# Side-chain swaps in a nanobody against a Helicobacter pylori protein

The target is the PBECR2 nuclease fold domain-containing protein from Helicobacter pylori.

Target sequence: GAENKENFIKHLQSKPDGKHRLAYLHLVEPTLKEPDITLIFKDKGKEVKKEHIKAFQGDPKTIYYFLVTQDNNSKLITGLRISENYLKAEIDKADIIHSFIPQARTLKE

Starting nanobody binder, numbered sequentially like the target: QVQLQESGGGLVQPGGSLRLSCAASGTSIRFHYLGWYRQAPGKERELVASILSAELTEYAESVEGRFTISRDNVKNTLYLQMNSLKPEDTAMYYCRDFNSESWGQGTQVTVSS

Co-folded model of the target and the binder:
Amino acid sequence: GAENKENFIKHLQSKPDGKHRLAYLHLVEPTLKEPDITLIFKDKGKEVKKEHIKAFQGDPKTIYYFLVTQDNNSKLITGLRISENYLKAEIDKADIIHSFIPQARTLKE
Amino acid sequence: QVQLQESGGGLVQPGGSLRLSCAASGTSIRFHYLGWYRQAPGKERELVASILSAELTEYAESVEGRFTISRDNVKNTLYLQMNSLKPEDTAMYYCRDFNSESWGQGTQVTVSS
């Protein structure tokens, strides 16, 4: 899990769009613990990163929160909202795709 | 374990251009989250640009429209194309690999008439 949310928050604050990223911090933990999709990226057989995506409904449209981690989720790298088109592009690049969508119903809504 | 080496800095007139390079060794940076920082005398190091993918790049407001971050996975190199340079861009520029938490040694950019 996330070891040090305070250090991660400081990291997000240092980014060019830090204010926008901080607005969605409450989505980090649900995305980490119960992602809808986890993408795993390997280079030369070794895992480099995981990308966790979770869809959140209601404002007024679906929000796809995107969380990048390393070291079996012990290190949070970055987090932000993404578009569906970006998600599709990342899925096409991933070495391993895990879908955790119960009944597939959650992502469609 | 990642080694980062910046190059391409120098002295340039206002309005000029420079292209900074950050050659990485020790591992592939292919899927890494990377950035360029700068530090002017007496100021804190600030993030200038970052790249997660060709489709996801981010820029400080002060450089947006003038600077372009990019990556060449074949050469294992991160770039910063800097156009329309201003005296305010004078700083030591550092490459950062967020995945390995590595820094380069820096390359000086000086914009002066």

Every structure and binding outcome here comes from computation rather than experiment.

1. Relative to the starting design, would Glu55Trp be expected to raise or lower binding? Prediction: Lower it, most likely by a lot. Glu55, in the binder's CDR2 loop, rests against target Tyr86 and forms a salt bridge with target Lys93. With tryptophan, no reliable bound arrangement emerges. Losing the charge pair, adding a bulky ring, or both could be responsible. The starting sequence remains the working design.

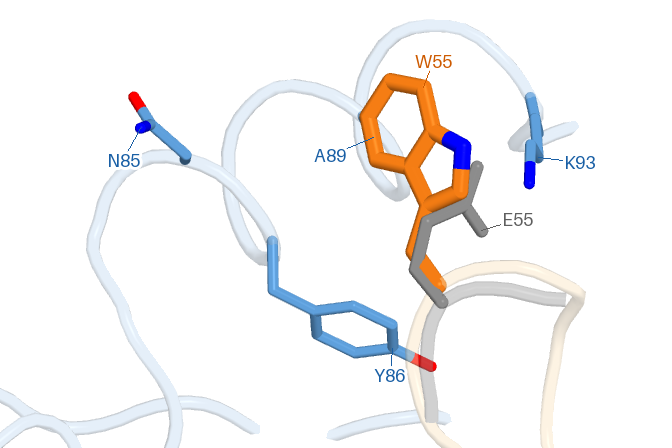
Glu55Trp near target Tyr86, Ala89 and Lys93, with the old side chain gray, the new one orange and target residues blue. Throughout, dashed lines are the polar contacts of just the one model drawn; some don't hold up in repeat predictions, and the text doesn't count them.

2. Phe31Tyr with Asn99Gln: good idea or bad idea for binding? Prediction: Good idea; modelled affinity rises. In CDR1, Tyr31 does what phenylalanine did, lying against target Phe41 and Lys49 and making a backbone hydrogen bond to that lysine. In CDR3, Asn99's backbone bond to target Lys75 gives way to one from Gln99 to target Gln70. The longer residue also packs against that glutamine and hydrogen-bonds to the backbone of target Val48. Extra reach may help, but neither swap is tested alone. Both enter the working design.

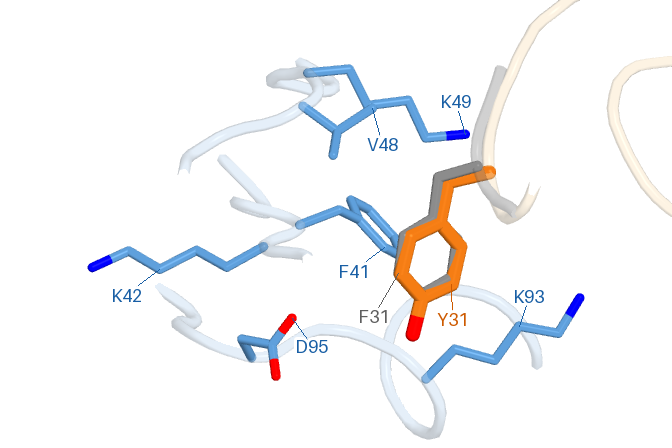
Phe31Tyr beside target Phe41, Val48 and Lys49.

3. Is the effect of Ala54Lys with Gln99Asn on affinity enhancing, neutral or detrimental? Prediction: Strongly detrimental. Binder Asn99 returns to its backbone bond with target Lys75 and gives up target Val48 and Gln70, while binder Tyr31 loses its backbone bond to target Lys49. Position 54 in CDR2 makes no lasting contact as either alanine or lysine. The lost contacts suggest a cost to shortening residue 99, though the added lysine may also matter. Neither swap is kept.

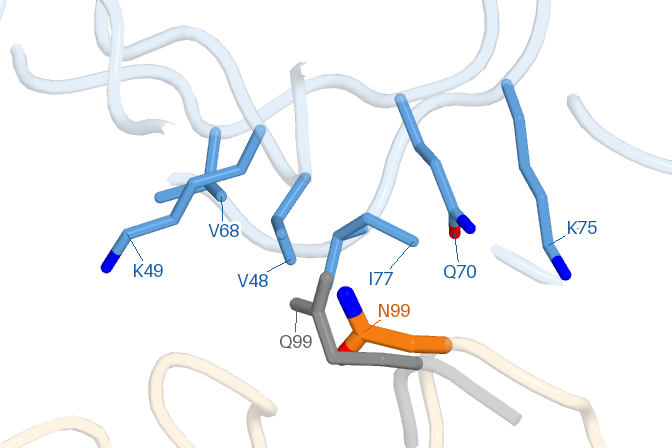
Gln99Asn among target Val48, Gln70 and Lys75.

4. Would Ser53Leu with Glu58Arg hurt how this binder sticks to the target? Prediction: Yes, it is expected to hurt badly. In CDR2, Ser53 hydrogen-bonds to target Tyr86, and Glu58 pairs with target Arg21 despite the nearby negative charge of target Asp17. The variant cannot be placed with confidence. Leucine has no hydroxyl to offer, and arginine would bring positive charge toward Arg21, so either swap could be at fault. Both are dropped.

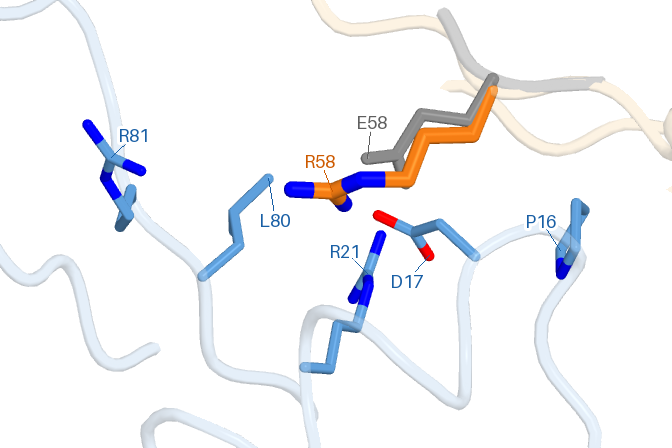
Glu58Arg laid onto the earlier design's pose, near target Pro16, Asp17 and Arg21.

5. Is the Leu56Phe variant a gain or a loss for binding? Prediction: Seemingly a loss. Both side chains at this CDR2 position sit against target Leu80 and Tyr86, so the contacts do not explain the drop. A rigid ring may fit this hydrophobic patch less comfortably than leucine does. The working design keeps Leu56.

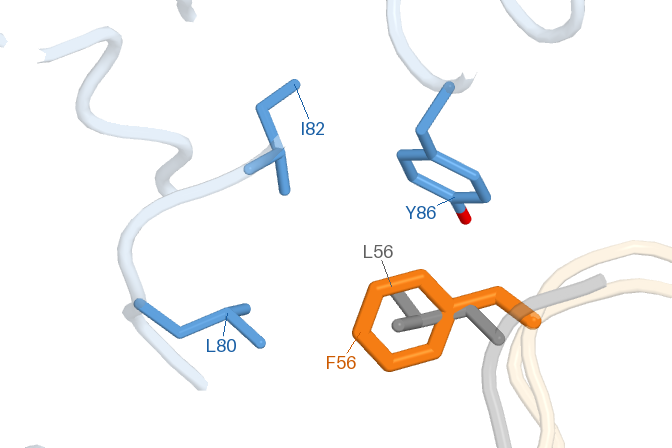
Leu56Phe beside target Leu80, Ile82 and Tyr86.

6. Will Tyr31Val with Glu58Tyr let the binder engage the target more strongly? Prediction: No, much less strongly. Val31 keeps target Phe41 and the backbone bond to target Lys49, but its packing shifts from that lysine to target Val48. Tyr58 lies against target Lys15 and Pro16, giving up the salt bridge to target Arg21. Elsewhere, binder Arg30 gains a hydrogen bond to the backbone of target Lys42, and binder Ser28 loses one to target Asp43. The new contacts apparently cannot replace the old, and both swaps are discarded.

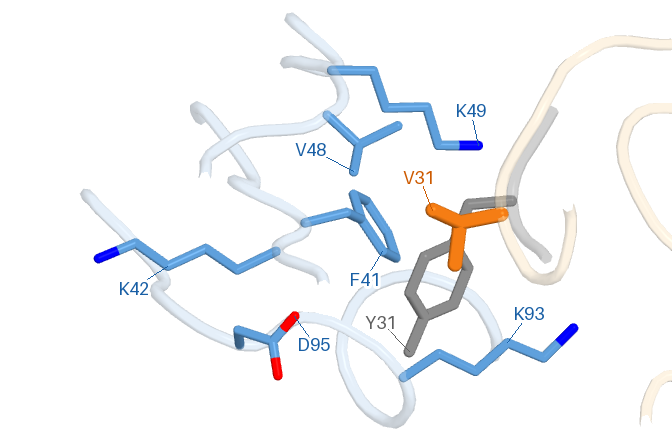
Tyr31Val near target Phe41, Lys42, Val48 and Lys49.

7. Relative to the working design, would Leu52Ser be expected to raise or lower binding? Prediction: Lower it sharply, most likely. Leu52 in CDR2 nestles against target Phe66 and Val68, and the serine variant finds no convincing position on the target. A small polar side chain probably cannot cover these hydrophobic residues. Leu52 stays.

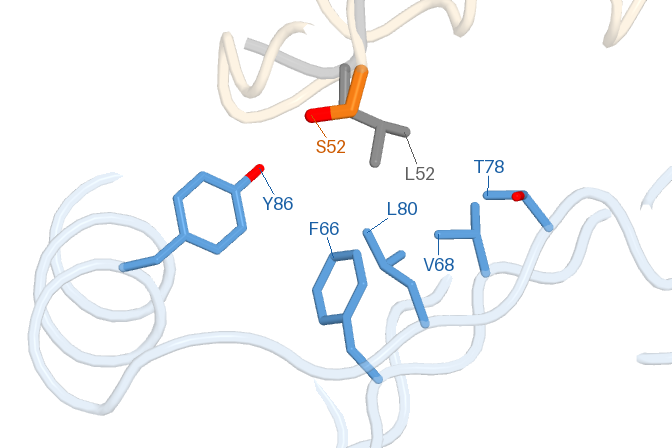
Leu52Ser overlaid on the earlier design's pose, near target Phe66, Val68 and Thr78.

8. Leu52His with Ser53Met: good idea or bad idea for binding? Prediction: Bad idea; computed binding drops steeply. No dependable complex emerges. Histidine would put a polar ring where leucine meets target Phe66 and Val68, and methionine lacks the hydroxyl that serine offers target Tyr86. Either could account for the loss, and neither is carried forward.

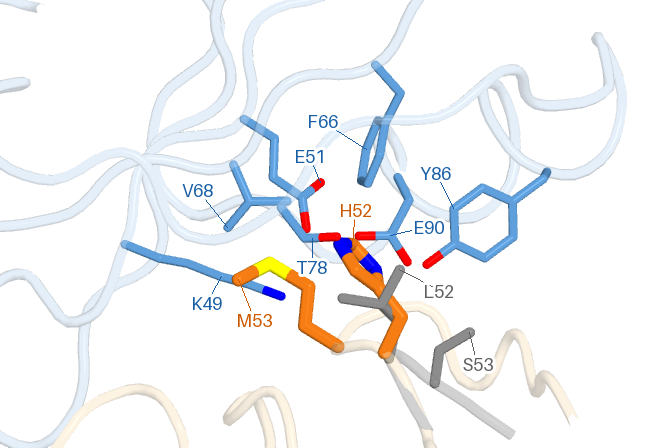
Leu52His and Ser53Met laid onto the earlier design's pose, near target Phe66, Val68 and Tyr86.

9. How would you classify Leu52Val with Glu101Tyr for affinity: enhancing, neutral or detrimental? Prediction: Detrimental, by a wide margin. The variant's placement is too uncertain to assign new contacts. Valine is hydrophobic but may be too short to reach target Phe66 and Val68, while tyrosine in CDR3 cannot reproduce Glu101's salt bridge to target Lys75. The two costs cannot be separated, and the working design is unchanged.

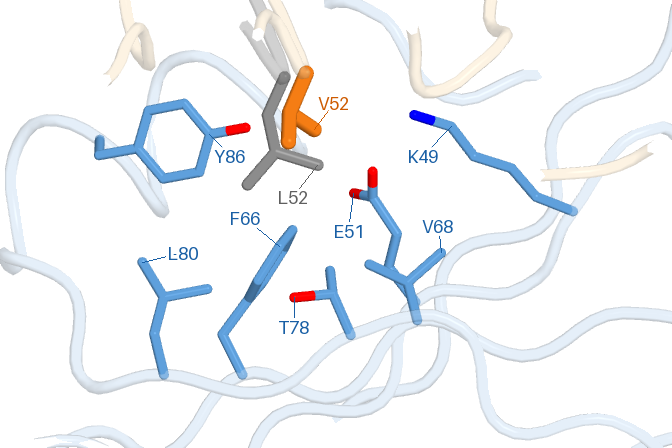
Leu52Val near target Phe66, Val68 and Thr78.

10. Would Tyr31Ser hurt the binder's hold on the target? Prediction: Yes, it is expected to hurt. Serine still touches target Phe41 and keeps the backbone bond to target Lys49, but no longer packs against that lysine. Binder Ser28 and Ser53 lose their hydrogen bonds to target Asp43 and Tyr86, respectively, although binder Arg30 gains one to the backbone of target Lys42. The ring may help seat the binder as well as supply local packing. Tyr31 is retained.

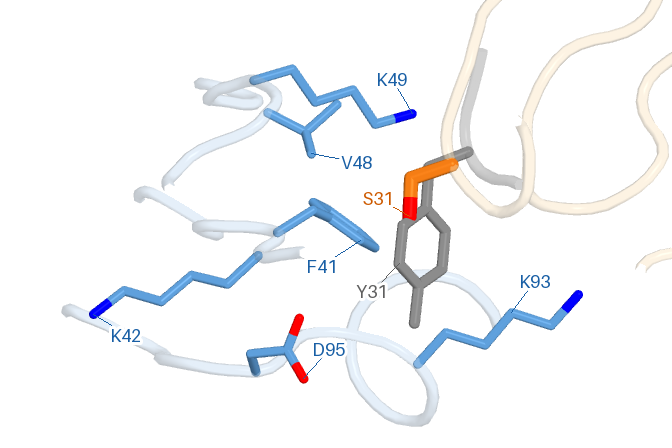
Tyr31Ser beside target Phe41, Lys42 and Lys49.

11. Would you call Tyr33Asn a gain or a loss for binding? Prediction: Seemingly a large loss. Tyr33 in CDR1 leans on target Ile77 and Thr78, and with asparagine the binder has no well-defined placement. The short, neutral amide probably surrenders that packing without offering anything in exchange. The swap is set aside.

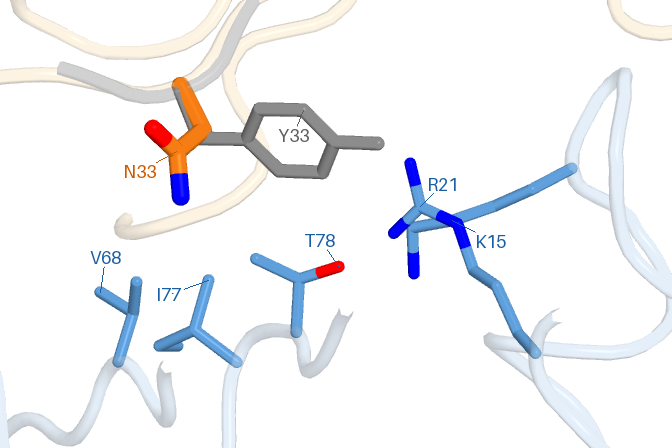
Tyr33Asn superimposed on the earlier design's pose, near target Lys15, Ile77 and Thr78.

12. Will Tyr33Glu let the binder engage the target more strongly? Prediction: Yes, it should bind more strongly. Glutamate gives up tyrosine's contact with target Ile77 but keeps target Thr78, and adds a hydrogen bond to target His11 and a salt bridge to target Lys15. Its greater reach and negative charge plausibly repay the loss of the ring where asparagine cannot. Glu33 joins the working design.

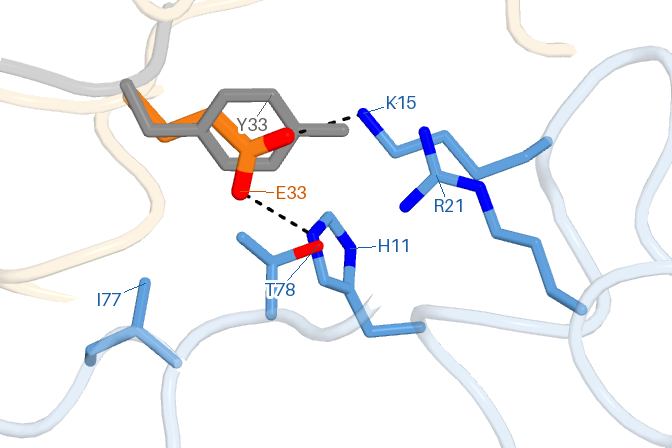
Tyr33Glu among target His11, Lys15, Ile77 and Thr78.

13. Compared with the working design, should Glu58Gly raise or lower binding? Prediction: Lower it, most likely. Binder Glu58 now forms salt bridges with target Lys15 and Arg21 and rests on target Pro16, whereas glycine only grazes the proline. Those attractions seem to outweigh any repulsion from target Asp17, and glycine may also loosen the backbone. Glu58 stays.

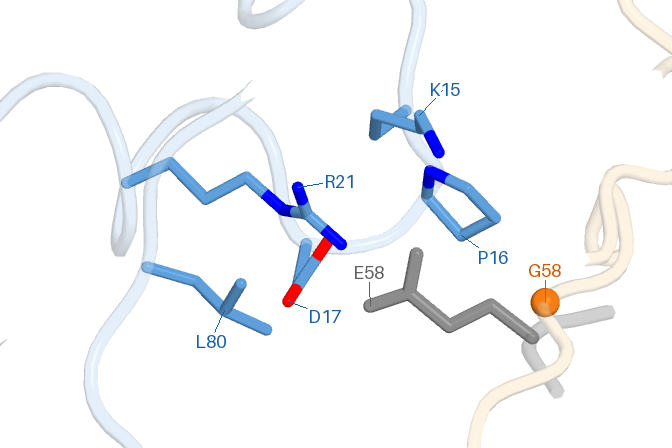
Glu58Gly near target Lys15, Pro16, Asp17 and Arg21.

14. Tyr31Trp with Leu56Ser: good idea or bad idea for binding? Prediction: Neither, really; modelled binding holds about steady. Trp31 keeps tyrosine's contacts, extends to target Val48 and Lys93, and hydrogen-bonds to the backbone of target Lys42. Ser56 retains target Tyr86 but loses target Leu80, while binder Leu52 picks up target Thr78. A gain at one site may offset a loss at the other, or both may matter little. Neither swap is adopted.

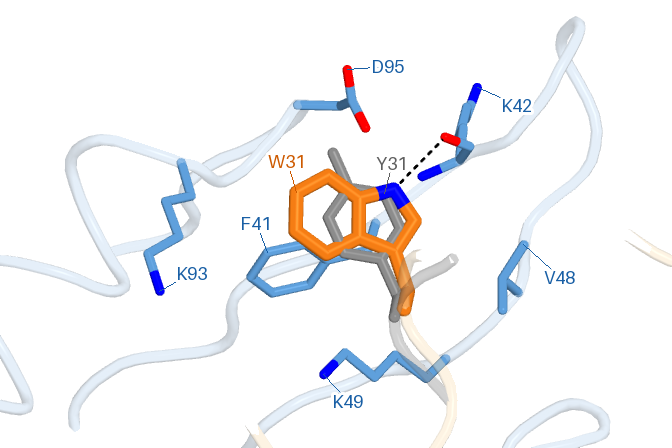
Tyr31Trp among target Phe41, Lys42, Val48, Lys49 and Lys93.

15. Is Leu56Met enhancing, neutral or detrimental for affinity? Prediction: Roughly neutral. Methionine covers target Leu80 and Tyr86 as leucine does. Its flexible hydrophobic chain may adapt to the patch more easily than phenylalanine's ring. With no clear advantage to the swap, Leu56 remains.

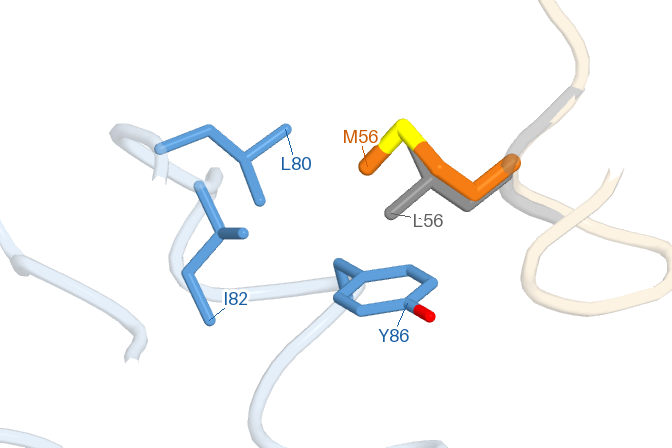
Leu56Met beside target Leu80, Ile82 and Tyr86.

16. Would Arg30Ser with Tyr31Trp hurt how the binder sticks? Prediction: Yes, it is expected to hurt a great deal. Arg30 in CDR1 forms a salt bridge with target Asp43, while serine has no stable partner. Trp31 packs against target Phe41, Val48 and Lys49 but lacks tyrosine's backbone bond to the lysine. Hydrogen bonds also disappear from binder Ser28 to target Asp43 and from binder Gln99 to the backbone of target Val48. Since tryptophan is tolerated alongside Leu56Ser, suspicion falls on losing the arginine, though that swap is not isolated. Both are rejected.

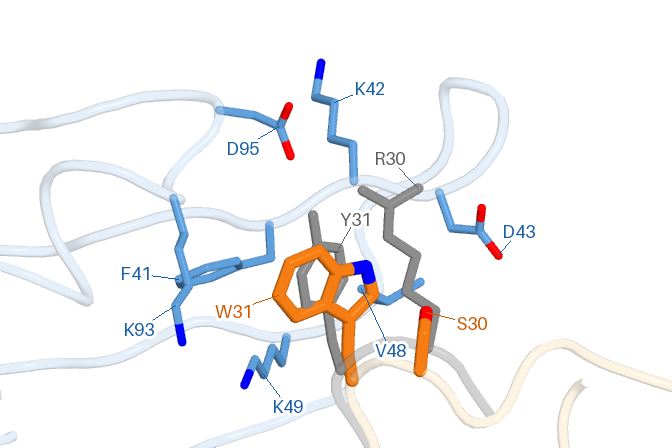
Arg30Ser and Tyr31Trp near target Phe41, Asp43, Val48 and Lys49.

17. Is Phe98Thr a gain or a loss for binding, in your view? Prediction: Seemingly a gain. Phe98 in CDR3 touches target His11. Threonine keeps that contact and adds target Ile77, while binder framework residue Leu47 gains contact with target Pro16. The smaller, branched side chain may let the surfaces settle together more closely. Thr98 enters the working design.

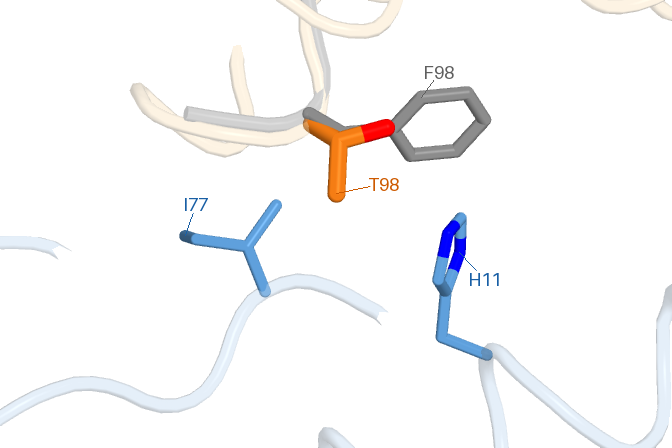
Phe98Thr beside target His11 and Ile77.

The best design overall carries Phe31Tyr, Tyr33Glu, Phe98Thr and Asn99Gln. It is predicted to bind far better than the start, with a confidently modelled interface.

Final sequence: QVQLQESGGGLVQPGGSLRLSCAASGTSIRYHELGWYRQAPGKERELVASILSAELTEYAESVEGRFTISRDNVKNTLYLQMNSLKPEDTAMYYCRDTQSESWGQGTQVTVSS

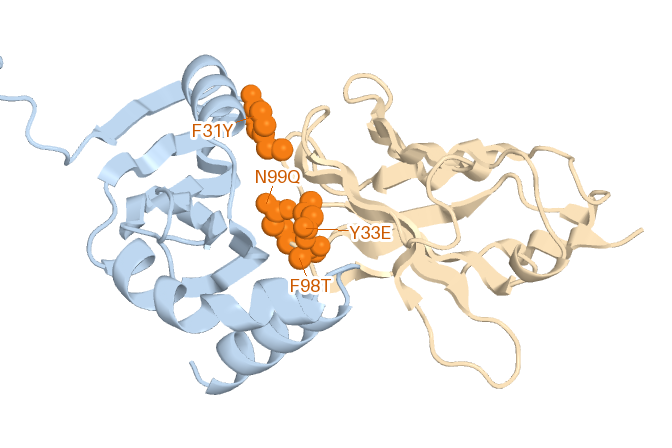
The whole final complex, with the target pale blue, the binder pale orange and the side chains that differ from the start as orange spheres.

What does this target want from a binder? The predictions favor acidic side chains facing its basic ones: binder Glu33 at target Lys15, binder Glu58 at target Lys15 and Arg21, and binder Glu55 at target Lys93. For packing, they favor binder Leu52 against target Phe66, leucine or methionine at binder position 56 against target Leu80 and Tyr86, and an aromatic ring at binder position 31 against target Phe41 and Lys49.

In CDR3 they favor compact Thr98 against target His11 and Ile77. Binder Gln99, supported only by paired swaps, ends up against target Gln70 and Ile77, with a backbone bond to target Lys75. Binder Ser28 and Ser53 supply hydrogen bonds to target Asp43 and Tyr86, respectively.

The predictions argue against serine at binder positions 31 or 52, asparagine at 33, tryptophan at 55, phenylalanine at 56 and glycine at 58. They also suggest caution in replacing binder Arg30, Ser53, Ala54 or Glu101, although each of those losses comes with a second swap.